Engineer: The target is a RelE/ParE family toxin from a type II toxin-antitoxin system of the Bacteroidota/Chlorobiota group: MDKRERKEVNVSAAFNEDIAEVYAYGEELFGRVAAKSFVSDIYSRIWNLDIEWRLHPECRHLPTKDKRYRNIILGNYLIIYRIKKVRILVLRILHEVKQRNRETEKQRNREN

The starting binder is a nanobody: EVQLVESGGGLVQPGGSLTLSCAASGSDFSLLLMAWYRQAPGKKRELVAGINTTGDTEYMDSVKGRFTISRDNAKNSVYLQMNSLRAEDTAVYYCAAHLASQGYLPYWGQGTLVTVSS

Modelled complex:
Amino acid sequence: MDKRERKEVNVSAAFNEDIAEVYAYGEELFGRVAAKSFVSDIYSRIWNLDIEWRLHPECRHLPTKDKRYRNIILGNYLIIYRIKKVRILVLRILHEVKQRNRETEKQRNREN
Amino acid sequence: EVQLVESGGGLVQPGGSLTLSCAASGSDFSLLLMAWYRQAPGKKRELVAGINTTGDTEYMDSVKGRFTISRDNAKNSVYLQMNSLRAEDTAVYYCAAHLASQGYLPYWGQGTLVTVSS
Repeated sequence: MDKRERKEVNVSAAFNEDIAEVYAYGEELFGRVAAKSFVSDIYSRIWNLDIEWRLHPECRHLPTKDKRYRNIILGNYLIIYRIKKVRILVLRILHEVKQRNRETEKQRNREN
Repeated sequence: EVQLVESGGGLVQPGGSLTLSCAASGSDFSLLLMAWYRQAPGKKRELVAGINTTGDTEYMDSVKGRFTISRDNAKNSVYLQMNSLRAEDTAVYYCAAHLASQGYLPYWGQGTLVTVSS
């Protein structure tokens, strides 16, 4: 009997830089409780990717034949991840459409 | 789509107490992080107190020990108990709500004036 597929979830160094900026922005403008709450929700959704990795739409700025780049949408933020054979790699969290296009191209280029 | 209605503001003497209330509608209240901000004339709006969905709280330093934020999920309401009021607490107080799926952008109430004067 085969259990449903799980993949190991990893975060990139670039994501760690991004999430620190997301926290700092929120703490400055909206306070520590709001910043902690949003960052906690982000990680909760990331950890659920171990089984939910198929549920999110393809990242339109990084099209591939196998749709291996996907994003979680949280208001005006995107969490971009890549599906690999045995793992999920969380790449970036980006704000605003203009910023997303530039940063997702940089991330894709870094992995290649 | 989240609507917030504050009440309870008014004129009070130094050392007095006042309870602010904020009723929320338009979303599941149990998912909202609630906060009180204040803005005095000519000053920047500042966070006074916040309470998350599990009841964790934060306070600005100058009100800690004097103000208490609380929530009642059954009444879709958040409260600010203000004790030992001082003249520097005079401001318009705003209720705010954050919904995590919307990032950081809060919903704002219209504000209620608190005046602390002899």

Which site are we looking at?

Analyst: A mostly helical surface from target Val22 to Arg45, together with a strand and loop stretch from Ile73 to Tyr77. Numbering is sequential along each chain, with no antibody scheme. Both the structures and the verdicts on binding come from computation rather than measurement. Each round is compared with the parent, the best design so far.

Engineer: Start with His98 to Arg and Tyr104 to Phe, in the binder's CDR3 loop. How does that variant bind?

Analyst: It is predicted to bind more weakly than the parent. Neither design has a reliable placement on the target, so contacts cannot explain the loss.

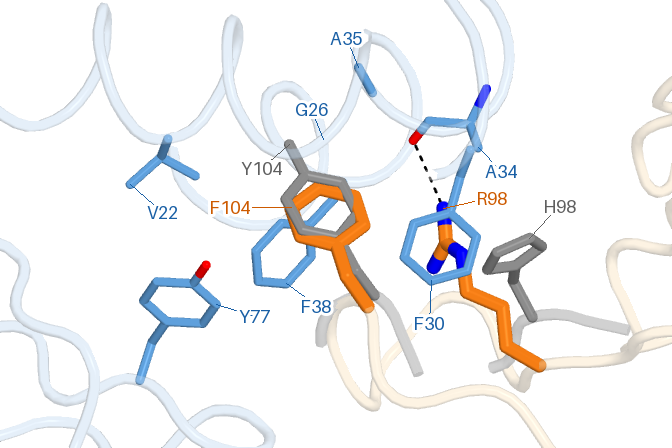
His98 to Arg and Tyr104 to Phe near target Phe30, Ala34 and Phe38, with old side chains gray, new ones orange and target residues blue. Only one of the repeated predictions is pictured each time, with dashes for its possible hydrogen bonds; only those that persist from model to model count as bonds in the text.

Engineer: Characterise the effect of Glu58 to Trp, in CDR2.

Analyst: Unfavourable: predicted binding suffers. A large aromatic replaces an acid, but the docking remains too uncertain to say what either touches.

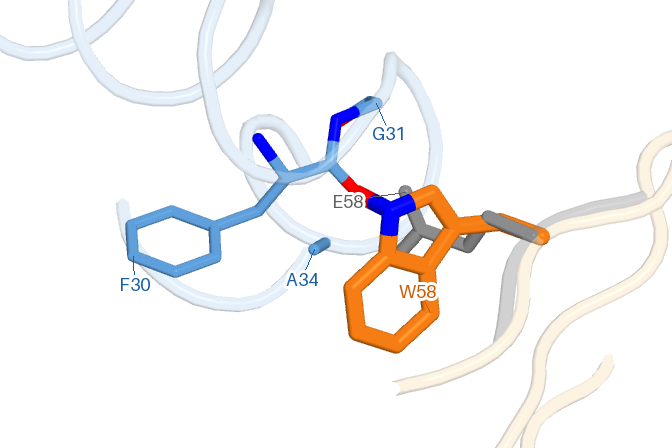
Glu58 to Trp near target Phe30, Gly31 and Ala34, with the old binder laid onto the new pose.

Engineer: In what direction, if any, would Tyr104 to Leu move binding?

Analyst: Downward, in the prediction. Leucine lacks both ring and hydroxyl, though neither model is dependable enough to show which matters. The starting design remains the parent.

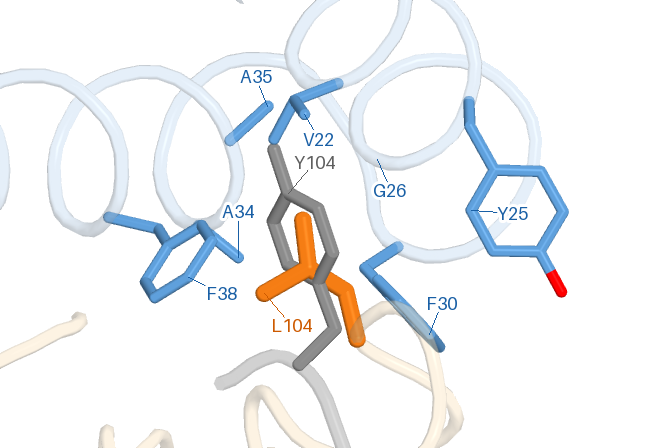
Tyr104 to Leu near target Val22, Tyr25, Phe30 and Phe38.

Engineer: How does Asn52 to Ser, in CDR2, compare with the parent?

Analyst: It is predicted to bind more tightly and becomes the new parent. The binder now has a credible pose, with Ser52 just grazing target Val33. Since serine contributes so little contact, its smaller size may simply let the loop settle.

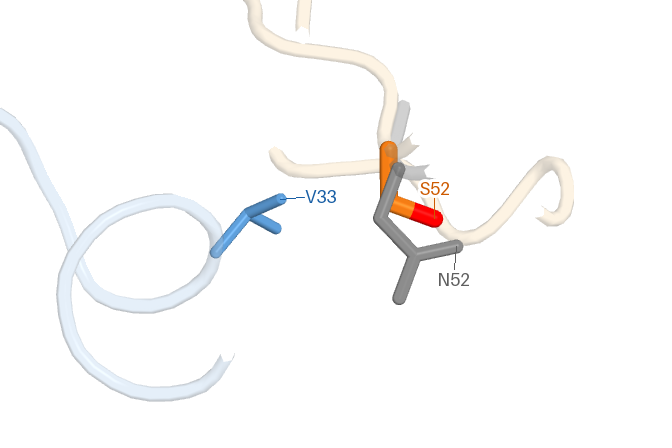
Asn52 to Ser beside target Val33.

Engineer: What is the effect of Tyr104 to Trp?

Analyst: Strongly unfavourable for computed binding. In the parent, Tyr104 nestles among target Val22, Tyr25, Gly26, Phe30, Ala35, Phe38 and Tyr77, and hydrogen bonds to the Val22 backbone. With tryptophan, the placement becomes uncertain. This largely hydrophobic pocket probably fits tyrosine too closely to accept a double ring.

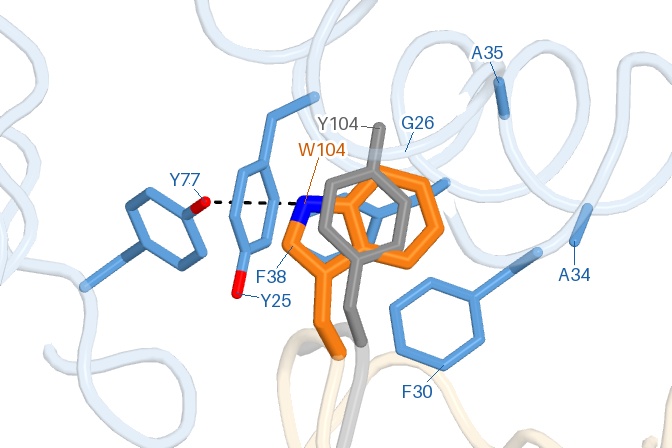
Tyr104 to Trp among target Tyr25, Phe30, Phe38 and Tyr77.

Engineer: Which way, if any, does Leu33 to Val in CDR1 move binding?

Analyst: Sharply upward, by prediction, so it joins Ser52 in the parent. Both side chains rest against target Val33 and Ala34, but binder His98 now also meets Ala34. The shorter valine plausibly keeps the hydrophobic contact while letting its neighbours approach the helix.

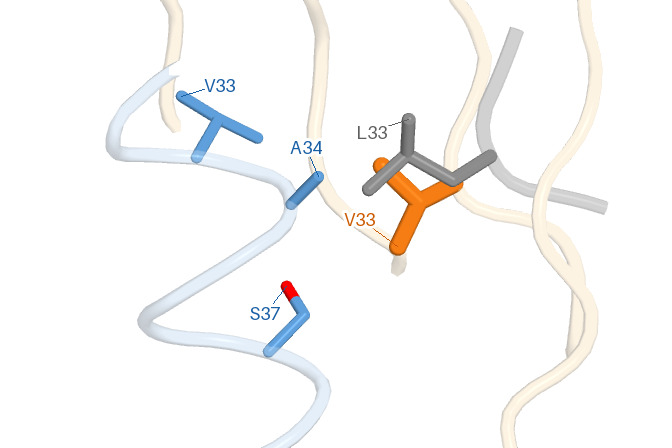
Binder Leu33 to Val beside target Val33, Ala34 and Ser37.

Engineer: Describe how the Gly103 to Tyr variant binds.

Analyst: More weakly than the parent, as modelled. This CDR3 glycine only brushes target Phe38, Leu74 and Gly75, whereas tyrosine lies against Asp41 and Leu74 and hydrogen bonds to Arg45. The added contacts do not explain the loss; perhaps the loop needs glycine's backbone freedom.

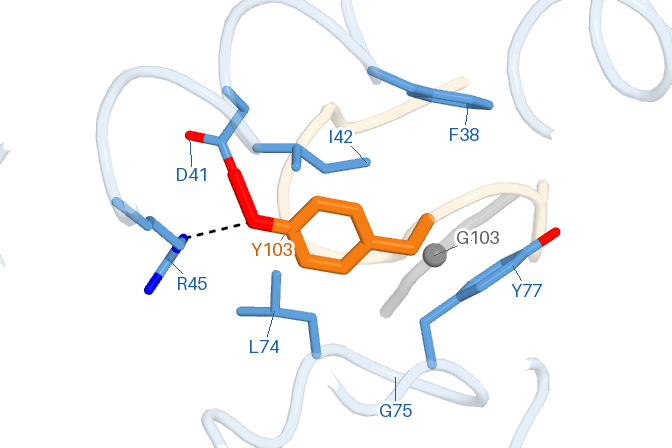
Gly103 to Tyr near target Phe38, Asp41, Arg45 and Leu74.

Engineer: What effect does Glu58 to Arg have?

Analyst: Very unfavourable: predicted binding suffers badly. Glu58 sits against target Gly31, Arg32 and Val33, hydrogen bonds to the backbone of Arg32 and Val33, and forms a salt bridge with Arg32. The variant has no trustworthy pose, presumably because arginine cannot accept those hydrogen bonds and brings like charges together.

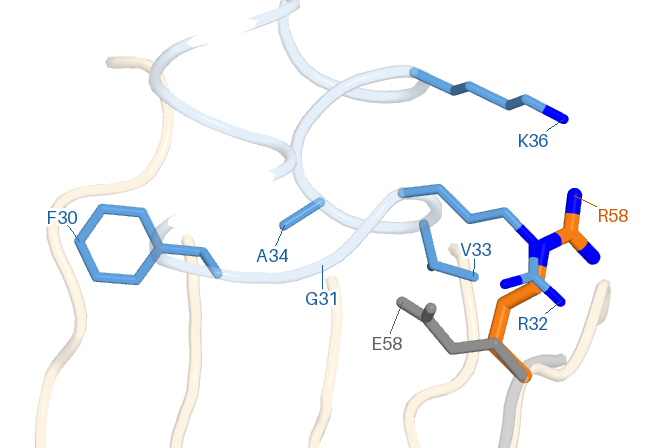
Glu58 to Arg near target Gly31, Arg32 and Val33, with the variant laid onto the parent's pose.

Engineer: Where do Ser52 to Tyr and Tyr104 to Phe together take binding?

Analyst: Far downward, in the computation, and the docking becomes unreliable. Tyrosine may crowd target Val33, which serine only skims, while phenylalanine cannot keep the hydrogen bond to target Val22. This round cannot divide the blame.

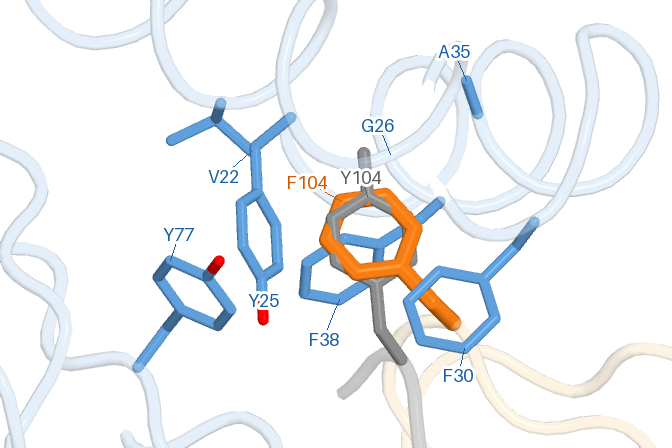
Tyr104 to Phe among target Val22, Tyr25, Phe30 and Phe38.

Engineer: How does Glu58 to Trp compare when made in the current parent?

Analyst: It is expected to bind far more weakly, with no settled position on the target. Tryptophan adds no positive charge, so losing the carboxylate's bonds to target Arg32 and Val33, or adding bulk, better explains both replacements than repulsion alone.

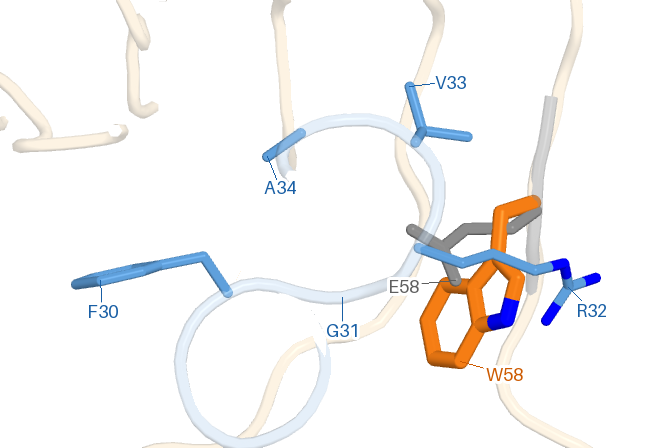
Glu58 to Trp near target Gly31, Arg32 and Val33, with the variant laid onto the parent's pose.

Engineer: Characterise Gln102 to Met with Gly103 to Ile, both in CDR3.

Analyst: Unfavourable: modelled binding drops. Gln102 lightly touches target Leu74 and Gly75, while methionine finds no lasting contact. Isoleucine leans on target Ala34, Ser37 and Phe38, leaving glycine's faint contacts with Leu74 and Gly75 behind. The loop may be displaced, but neither mutation is isolated.

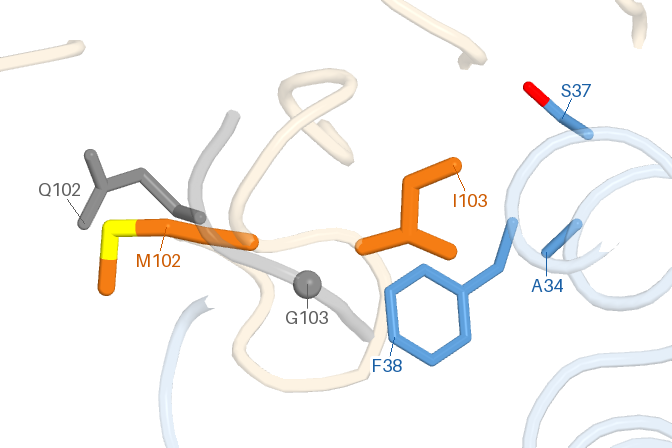
Gln102 to Met and Gly103 to Ile near target Ala34, Ser37 and Phe38, with the old binder laid onto the new pose.

Engineer: In what direction, if any, would Gln102 to Ser with Tyr104 to Phe move binding?

Analyst: Downward, as predicted. Serine stays peripheral, grazing target Gly75 and Asn76. Phenylalanine keeps tyrosine's pocket neighbours but loses the hydrogen bond to target Val22. That suggests the hydroxyl matters, although the serine could share responsibility.

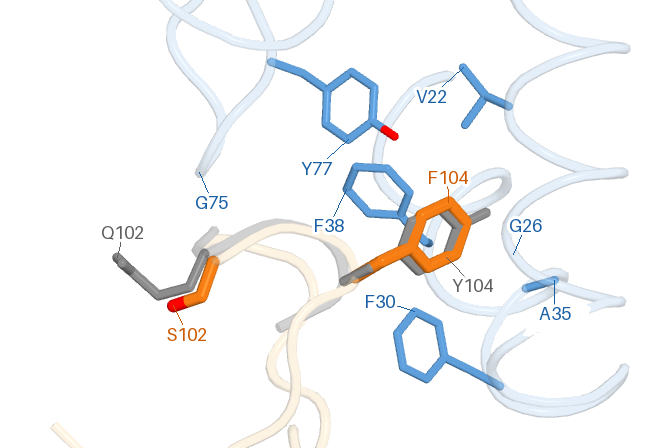
Gln102 to Ser and Tyr104 to Phe near target Val22, Phe30, Phe38 and Gly75.

Engineer: How does the variant with Gly50 to Tyr, in CDR2, bind?

Analyst: Far more weakly than the parent, by prediction. Gly50 just reaches target Val33, and the variant cannot be placed with confidence. There is probably no room for a ring between this part of the binder and the helix.

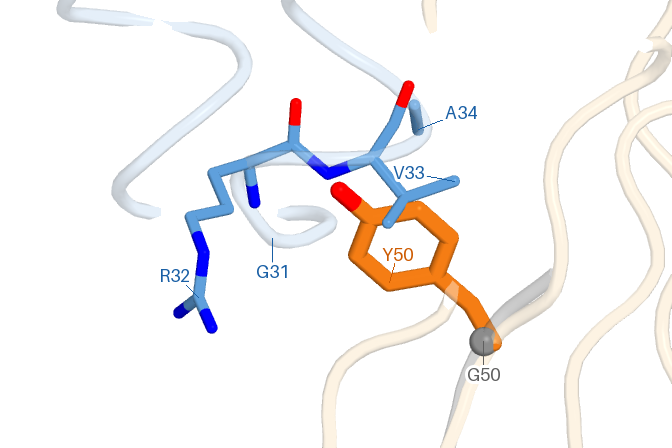
Gly50 to Tyr near target Arg32, Val33 and Ala34, with the variant laid onto the parent's pose.

Engineer: And the effect of Gly103 to Asn?

Analyst: Strongly unfavourable for predicted binding. Glycine's light contacts with target Phe38, Leu74 and Gly75 give way to an uncertain pose. A modest polar residue fares badly as well as a large aromatic, which points to a need for glycine itself.

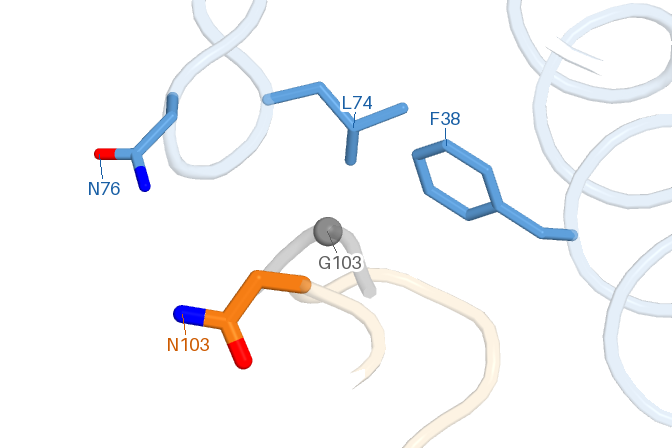
Gly103 to Asn near target Phe38, Leu74 and Asn76.

Engineer: Which way does binding go with Ser101 to Arg and Gly103 to Arg?

Analyst: Steeply downward, in the model. The parent's Ser101 makes a backbone-to-backbone hydrogen bond with target Gly75, while the variant has no dependable docking. Long, charged side chains might distort this part of CDR3, though losing Gly103 could be enough.

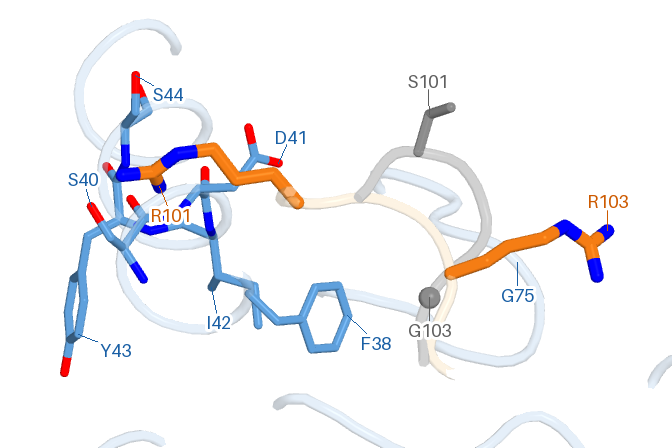
Ser101 to Arg and Gly103 to Arg near target Phe38, Asp41 and Gly75, with the variant laid onto the parent's pose.

Engineer: How does Thr57 to His in CDR2, with Leu105 to Asn in CDR3, compare?

Analyst: It is predicted to bind more tightly, and both mutations are kept. Thr57 skims target Val33, and histidine brushes Arg32 as well. Binder position 105 stays in faint contact with target Asn76, while binder Val33 loses its packing against target Ala34. These shifts do not explain the gain, and neither mutation can take sole credit.

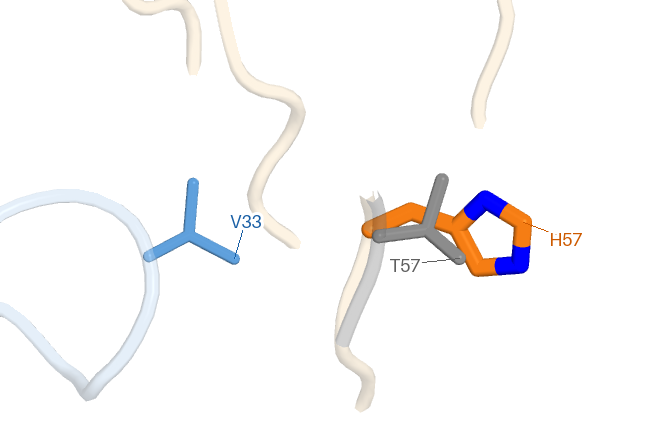
Thr57 to His beside target Val33.

Engineer: Which design ranks highest overall?

Analyst: The one carrying Leu33 to Val, Asn52 to Ser, Thr57 to His and Leu105 to Asn. It is predicted to bind far better than the start, with a confidently modelled interface. Its sequence is: EVQLVESGGGLVQPGGSLTLSCAASGSDFSLLVMAWYRQAPGKKRELVAGISTTGDHEYMDSVKGRFTISRDNAKNSVYLQMNSLRAEDTAVYYCAAHLASQGYNPYWGQGTLVTVSS

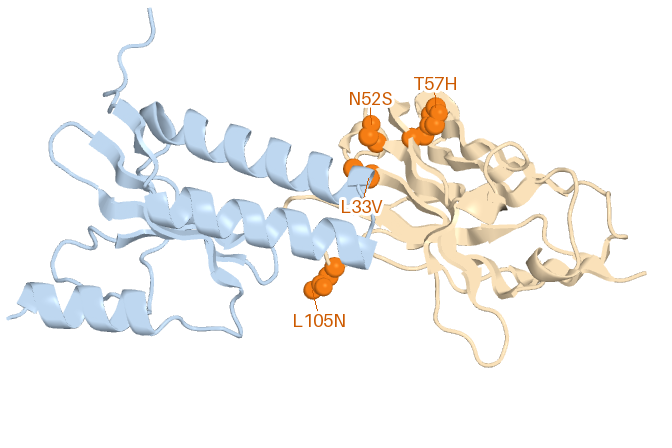
The whole final complex, with the target pale blue, the binder pale orange and side chains that differ from the start as orange spheres.

Engineer: What does this target want from a binder?

Analyst: The predictions favour an aromatic anchor and an acidic one. Binder Tyr104 fills the pocket lined by target Tyr25, Phe30, Phe38 and Tyr77 and hydrogen bonds to the Val22 backbone. Binder Glu58 hydrogen bonds to the backbone of target Arg32 and Val33. Its earlier salt bridge does not appear in the final model, so those backbone bonds look like its steadier role.

Around these anchors, binder His98 meets target Phe30 and Ala34, binder Pro106 rests on Phe30, binder Ala100 lies against Asp41, and binder Ser101 pairs its backbone with that of target Gly75.

Elsewhere the predictions favour small binder residues: valine at 33, glycine at 50 and serine at 52, all facing target Val33, and glycine at 103 beside the tyrosine. His57 and Asn105 are supported only as a pair. The predictions argue against swapping either anchor, adding bulk at 50 or giving 103 a side chain, even one that makes new contacts.